# Side-chain swaps in a minibinder against a bacterial cupredoxin domain

The surface that the binder covers is built mostly from loops, with a short stretch of strand alongside. It belongs to a cupredoxin domain-containing protein from Betaproteobacteria, and it mixes aromatic rings and prolines with small polar residues and charges of both signs. None of the binders described here has been made or assayed, so all structures and all effects on binding are predictions.

The target sequence is: MIMQRIHAFLVPLLLTASLAVANGPAATAGPAVEVLIEEYKFKPADLKIKAGTTVKWVNKERRTSHSVLFTGPGGFESARFFPDESYSRKFDKPGIYPYTCGPHPEMLGKIEVVD

The starting design, a helical minibinder of 71 residues, is: SIAEAVEAMQALARENGLEPDDGPDLAHLIENPEEGIAYYERMIRDDREDREEFRILYRLYLRVLRALAAA

A script chooses the swaps, all of them in the binder, and each mutant is built from the best design so far and compared with it. The starting design has no reliably predicted position on the target.

## The first loop and helix 2

If L18E and D22F are introduced, the predicted verdict for binding is impairment. Both swaps lie in the binder's loop between helices 1 and 2, where one adds a negative charge and the other replaces one with a ring. Neither the mutant nor its parent docks reliably, so no contact explains the difference. The starting design is retained.

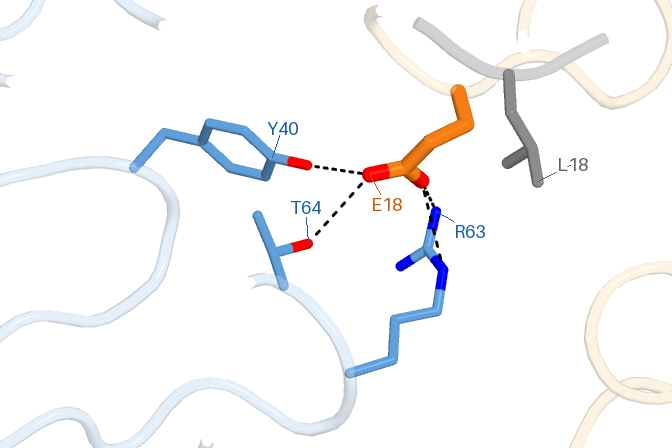
L18E near target Y40, R63 and T64, with the old binder laid onto the new pose; in the close-ups the old side chain is gray, the new one orange and target residues blue. The close-ups each come from a single predicted structure, whose polar contacts are dashed; some don't hold up in repeat predictions, and the text doesn't count them.

When D21Q and R51E are modeled, the complex is essentially unaffected. The first swap neutralizes an acid in the same loop, and the second reverses a charge in the loop before helix 4. The binder's placement remains uncertain, so the mutant says little about either position, and neither swap is kept.

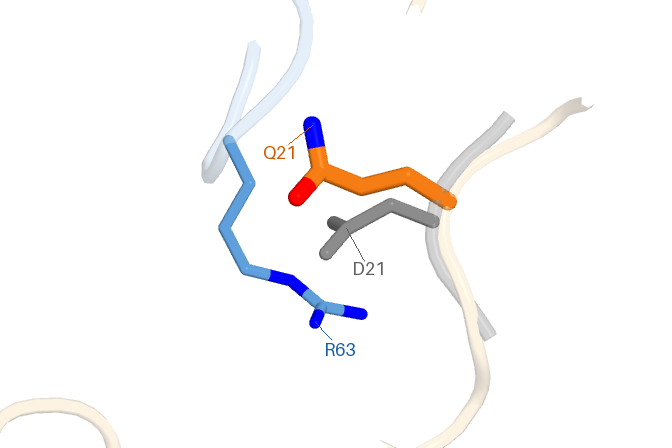
D21Q beside target R63, with the old binder laid onto the new pose.

Were the binder to take on D25T and H28Y, the predicted result would be a large improvement in binding. Both positions are in helix 2, and the binder now adopts a well-defined pose. Binder T25 hydrogen-bonds to the backbone and side chain of target S65 and rests against target F82, while binder Y28 lies against target R80 and F82.

Threonine offers a hydroxyl and a methyl group in a small volume, which plausibly suits a site where a serine adjoins an aromatic ring better than a charged aspartate does. Tyrosine supplies a broad face for both arginine and phenylalanine. The swaps arrive together, so neither can claim the gain alone, and both pass into the new best design so far.

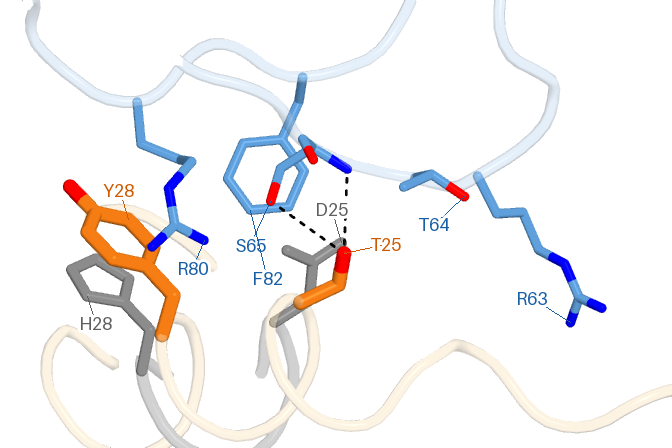
D25T and H28Y with target R63, T64, S65, R80 and F82.

With T25A and F54L introduced, the predicted verdict is severe impairment, and the defined pose disappears. Alanine lacks the hydroxyl that binder T25 presents to target S65. In helix 4, binder F54 lies against target R62 and R63, and leucine cannot offer these arginines the same flat ring. Either loss could be responsible, and the mutant is discarded.

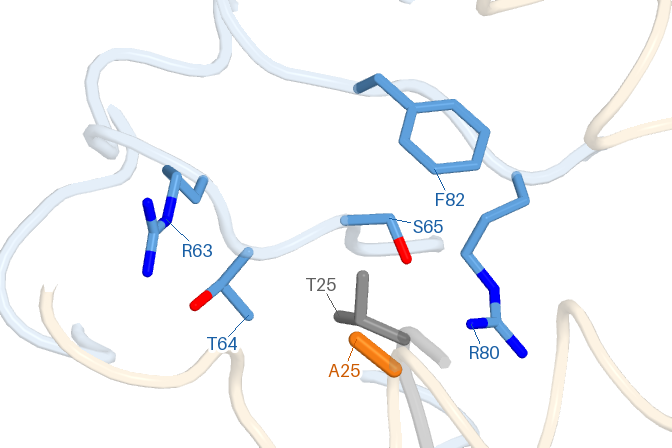
T25A among target R63, T64, S65, R80 and F82.

Modeling D22M with T25Y strongly destabilizes the complex. Binder D22 normally hydrogen-bonds to target Y40 and H104, a role for which methionine is poorly equipped. Tyrosine retains a hydroxyl at binder position 25 but carries it much farther from the helix, probably too far for target S65. No dependable pose remains, and both swaps are rejected.

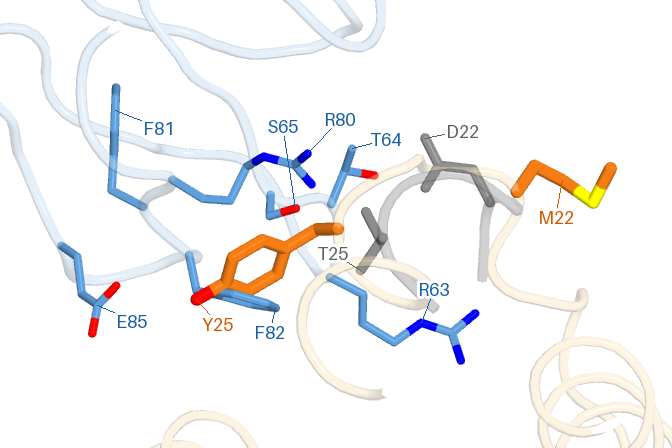
T25Y and D22M laid onto the earlier design's pose, near target R63, T64, S65, R80, F82 and E85.

Were P20R and D21E adopted, a large loss of binding would be expected. In the parent, binder P20 only grazes target R63, whereas binder D21 lies against it and forms a salt bridge. Glutamate preserves the charge but lengthens its reach, and the new arginine frees the loop's backbone while putting a positive charge near target R63. These changes may disturb the loop's fit, but the mutant docks too uncertainly to show how. It is set aside.

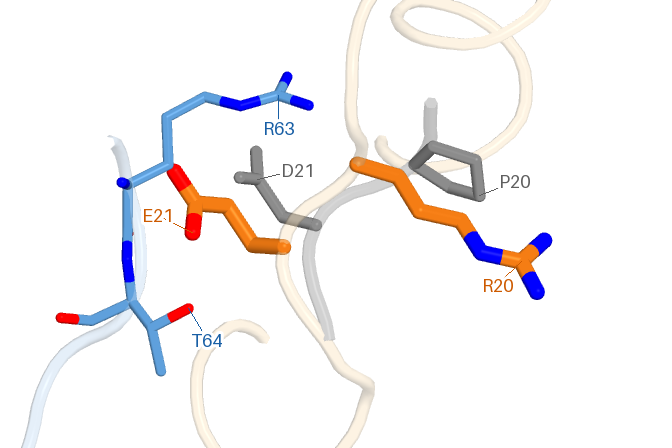
D21E and P20R laid onto the earlier design's pose, beside target R63 and T64.

## Helices 3 and 4 and the charged contacts

If Y39F and F54Y are introduced, binding is predicted to be impaired. In helix 3, binder Y39 contacts target F82, P83 and E85 and hydrogen-bonds to the backbone of P83. Phenylalanine keeps only the contacts with F82 and P83, while binder R42 picks up a hydrogen bond to that backbone.

At binder position 54, tyrosine stays against target R63 but loses R62. Binder R51 also ceases to sit near the like charge of target R62, though this apparent relief does not rescue the mutant. The cost cannot be assigned to either ring, and neither swap is kept.

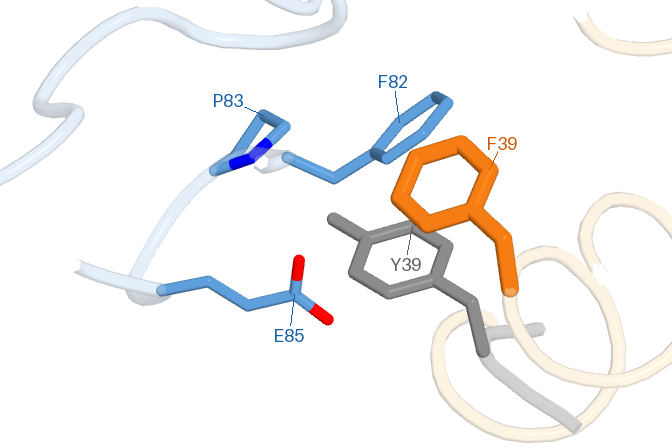
Y39F with target F82, P83 and E85.

When Y39W and R48E are modeled, the complex is greatly destabilized and loses its defined arrangement. Binder R48, in the loop after helix 3, forms a salt bridge with target D84, so glutamate would turn an attraction into a repulsion. Tryptophan may also be too bulky for the space beside target F82 and P83. The best design so far stands.

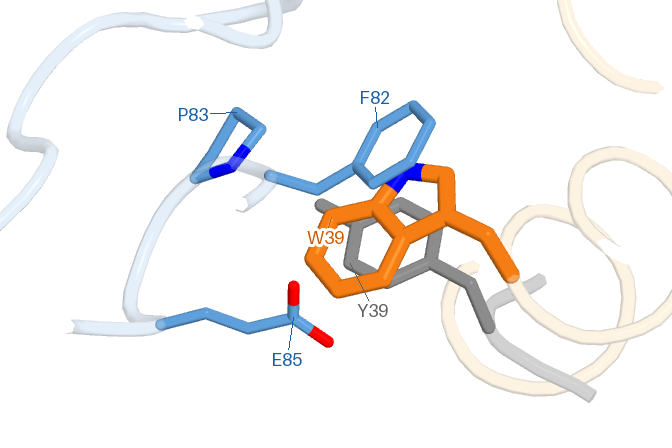
Y39W with target F82, P83 and E85.

Giving the binder E19Q and L57Y would bring a large predicted loss of binding. Binder residue 19 hydrogen-bonds to target R63 through its own backbone, and glutamine preserves that bond. In helix 4, binder L57 has only a glancing contact with target R63, whereas tyrosine presses against it and bonds to its backbone.

The pose shifts, however. Binder E53 gains a salt bridge to target R62, but binder D21, R42 and E49 lose theirs to target R63, D84 and R62, respectively. A new local contact seems to be a poor exchange for the surrounding charge pairs, and the mutant is dropped.

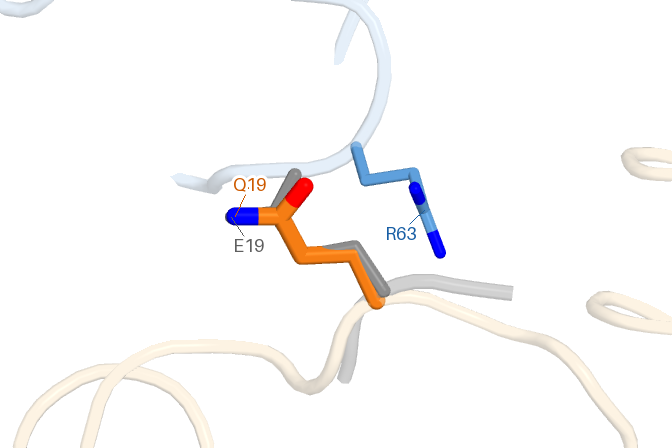
E19Q beside target R63.

With E19K and R42H, the predicted verdict is again severe impairment, and no pose is dependable. Binder R42 reaches from helix 3 to form salt bridges with target D84 and E85, which the shorter, mostly neutral histidine is unlikely to maintain. Lysine could still make the backbone bond at binder position 19, but it brings a positive charge close to target R63. Both swaps are left behind.

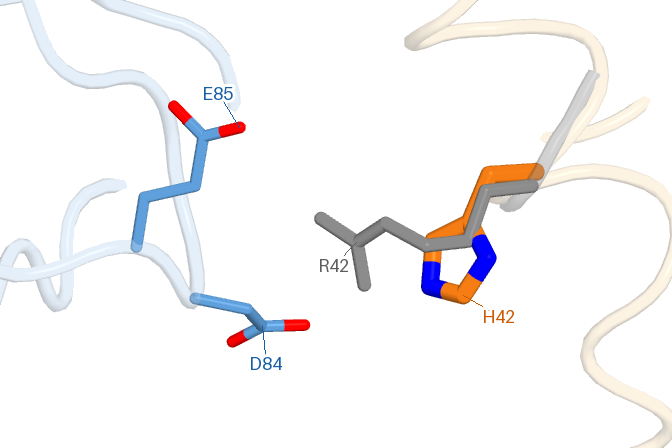
R42H facing target D84 and E85.

## The start of helix 2 and the neighboring ring contacts

When D22V and Y28D are modeled, the complex is strongly destabilized. Valine cannot reproduce the hydrogen bonds from binder D22 to target Y40 and H104. Aspartate at binder position 28 might seem a natural partner for target R80, but it removes the ring that covers both R80 and F82. The binder no longer settles in a clear position, and the mutant is not retained.

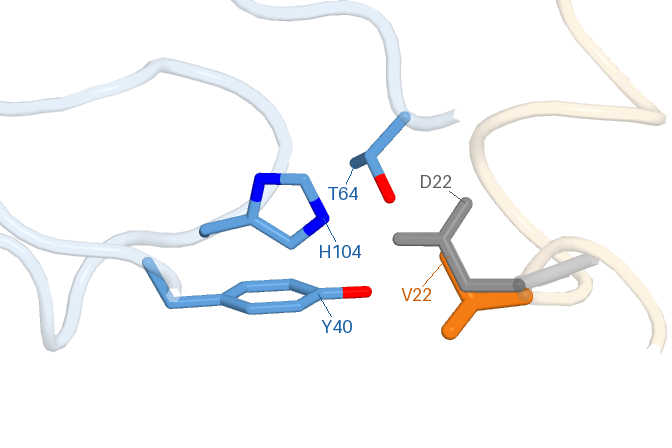
D22V laid onto the earlier design's pose, with target Y40, T64 and H104.

Were the binder to take on P24D and R48Q, the predicted result would be a loss of binding. Binder P24, early in helix 2, rests on target P103. Aspartate keeps that contact and adds a salt bridge to target R80, and binder D22 comes against target T64. Glutamine at binder position 48, however, reduces the salt bridge with target D84 to a faint touch. The gains evidently do not offset the loss of that bridge, of the rigid proline, or of both, and neither swap is kept.

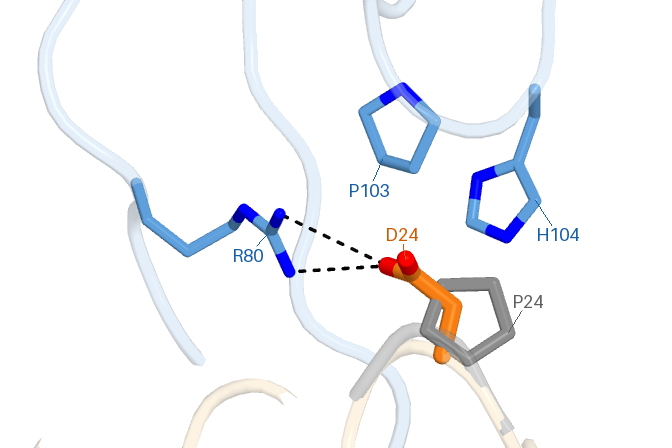
P24D with target R80, P103 and H104.

If E19P and Y39F are introduced, the predicted verdict is improvement. Binder P19 keeps the backbone hydrogen bond to target R63 and may steady the loop, in which binder D22 now nestles against target Y40 and T64. Binder F39 remains on target F82 and P83, giving up the tyrosine's contact with target E85 and its hydrogen bond to the P83 backbone. Binder R42 again bonds to that backbone instead.

Y39F also appeared in the less favorable mutant with F54Y, so its partner swap appears to matter, and its own effect is not isolated. E19P and Y39F are both carried forward.

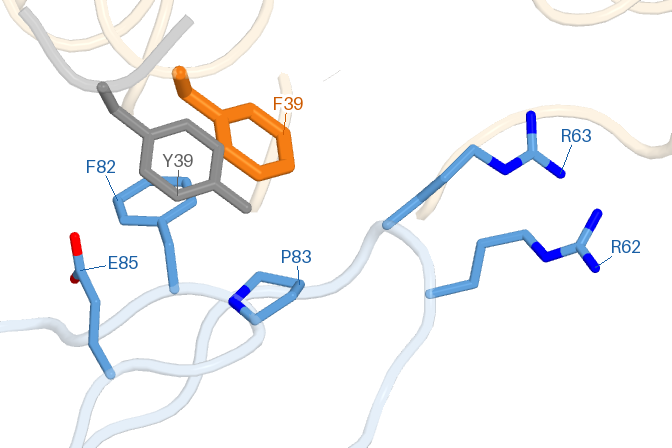
Y39F with target R62, R63, F82, P83 and E85.

Modeling P24W with F39Y destabilizes the complex considerably. Where binder P24 only skims target R80, P103 and H104, tryptophan lies against P103, H104 and P105. Binder Y39 recovers its contact with target E85 and its bond to the P83 backbone, and binder T25 regains contact with target F82.

Meanwhile, binder D22 loses its hydrogen bonds to target Y40 and H104 and no longer rests against Y40. One reading is that the large indole displaces this nearby polar anchor, at a cost that the added contacts cannot repay. The mutant is rejected.

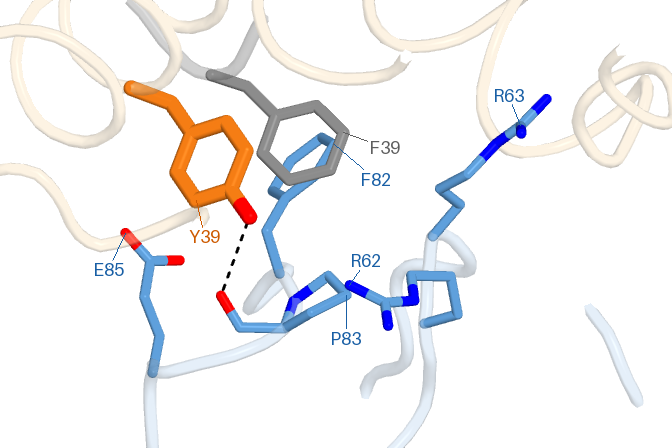
F39Y with target R62, R63, F82, P83 and E85.

Were D22Y and L29R adopted, weaker binding would be expected. The binder moves to a different pose. Its residue 22 leaves target Y40, T64 and H104 for L108, and its residue 29, in helix 2, leaves target F82 to form a salt bridge with target E77 and a hydrogen bond to the backbone of target G102. These contacts belong to another, less favored arrangement, so they are not additions to the existing interface. The best design so far is unchanged.

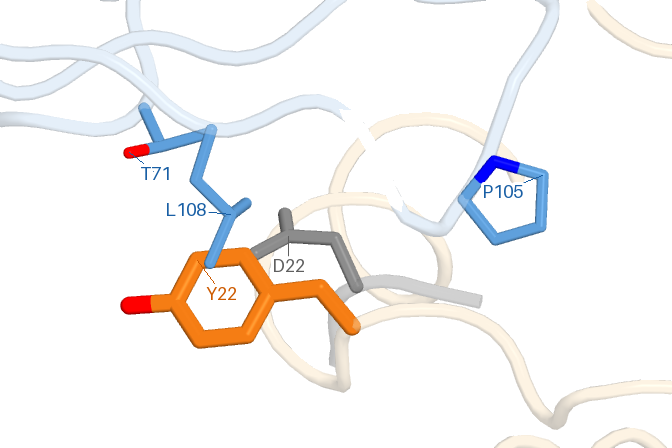
D22Y near target T71, P105 and L108, with the old binder laid onto the new pose.

If T25G and A67R are introduced, the predicted verdict is severe impairment, with no reliable docking. Glycine removes the side chain with which binder T25 touches target T64 and bonds to target S65, and it tends to weaken helices. Binder A67, in helix 4, has no persistent target contact. Suspicion therefore falls mainly on position 25, in line with the alanine and tyrosine mutants, although an indirect effect of the arginine is possible. Neither swap is kept.

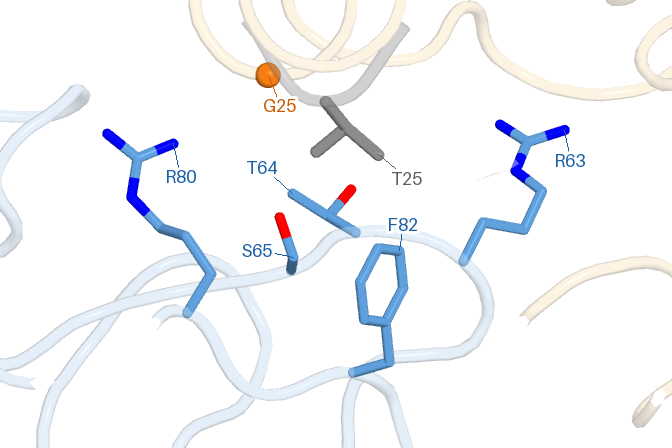
T25G among target R63, T64, S65, R80 and F82.

## The side chains around target F82

When L29M and E35Q are modeled, the complex is stabilized. Methionine lies against target F82, as leucine did, and its flexible, unbranched chain may follow the ring more closely. In helix 3, binder E35 has no lasting target contact, while glutamine just reaches F82 and removes a charge from the edge of this nonpolar patch. The contacts change too little to settle the cause, and both swaps enter the best design so far.

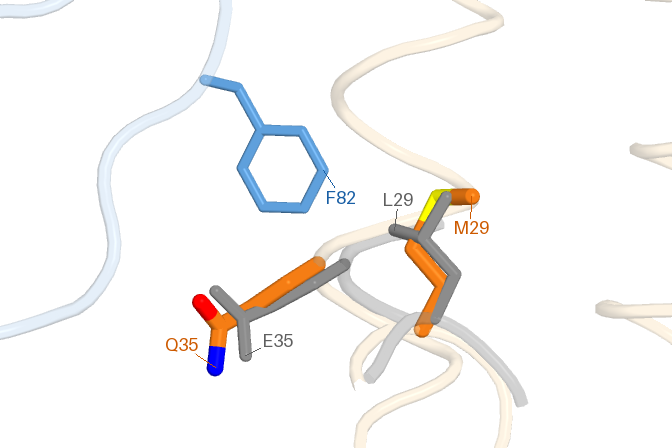
L29M and E35Q around target F82.

Were the binder to take on Y28F and F39Y, the predicted result would be a loss of binding. Binder residue 28 still covers target R80 and F82, and binder residue 39 still meets target F82 and P83, this time without a hydrogen bond from the tyrosine. Elsewhere, binder D22 loses its close packing with target H104, and binder R42 loses its salt bridge to target D84. Moving a hydroxyl between the rings may thus subtly alter how the binder sits. The mutant is not carried forward.

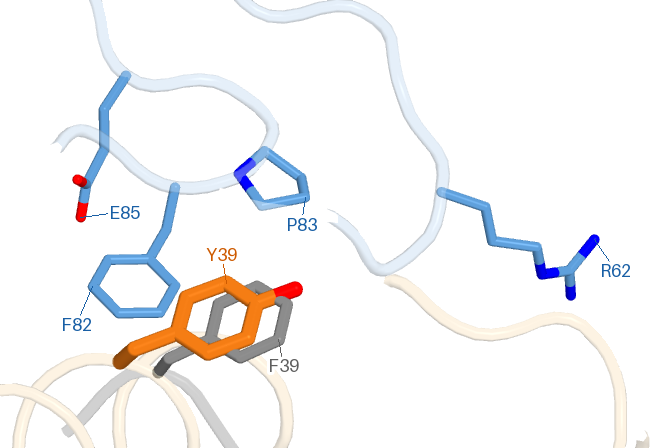
F39Y with target R62, F82, P83 and E85.

With F39M and E49Y, the predicted verdict is severe impairment. Methionine at binder position 39 holds on to target F82 but loses P83. Tyrosine replaces the salt bridge between binder loop residue E49 and target R62 with marginal contacts to R62 and P83. Binder D46 also comes close to the like-charged target D84, binder R42 loses its bridge to D84, and binder D22 no longer lies against target H104. Poorer packing and poorer charge pairing probably both contribute, and the swaps are discarded.

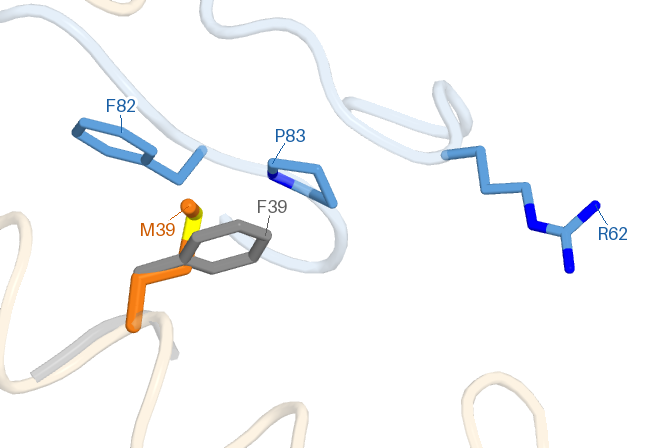
F39M with target R62, F82 and P83.

## The assembled interface

The best design overall carries E19P, D25T, H28Y, L29M, E35Q and Y39F. It is predicted to bind far better than the starting design, through a confidently modeled interface.

Its sequence is: SIAEAVEAMQALARENGLPPDDGPTLAYMIENPEQGIAFYERMIRDDREDREEFRILYRLYLRVLRALAAA

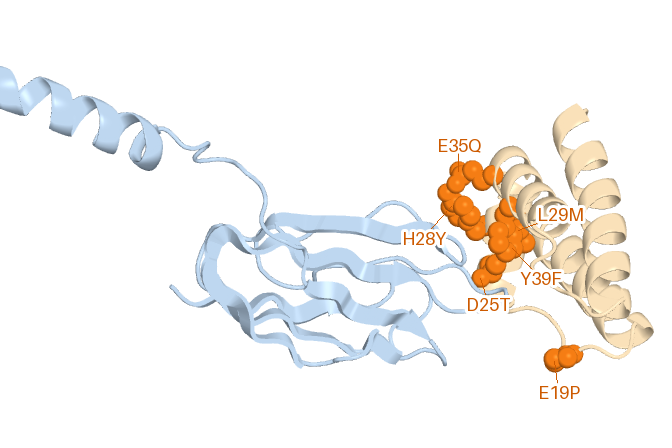
The whole final complex, with the target pale blue, the binder pale orange and the side chains that differ from the start as orange spheres.

## What the target wants from a binder

Because every mutant combines swaps, the preferences at individual positions are inferences. The predictions favor a nonpolar cluster around target F82, with tyrosine at binder position 28 also covering target R80, methionine at 29, and phenylalanine at 39 extending to target P83. Neutral glutamine at binder position 35 fits the cluster's edge.

Beside this cluster, they favor compact polar side chains: threonine at binder position 25 for target S65, and aspartate at 22 for target Y40 and H104. Every mutant that replaces either in the docked binder is predicted to fare worse. Prolines suit binder position 19, whose backbone meets target R63, and position 24, against target P103.

The charged regions call for complementary partners. Binder D21 and E49 pair with target R63 and R62, and binder F54 lays a ring against both arginines. Binder R42 pairs with target D84 and E85, and binder R48 with D84. Binder R51 remains near the like-charged target R62, but its only swap precedes a defined pose and leaves its role unresolved.

The predictions disfavor neutralizing or reversing the paired charges, removing the rings at binder positions 28, 39 and 54, and adding bulk at 22, 24, 25 or 57. Above all, they disfavor a new contact that comes at the expense of the established hydrogen bonds and salt bridges.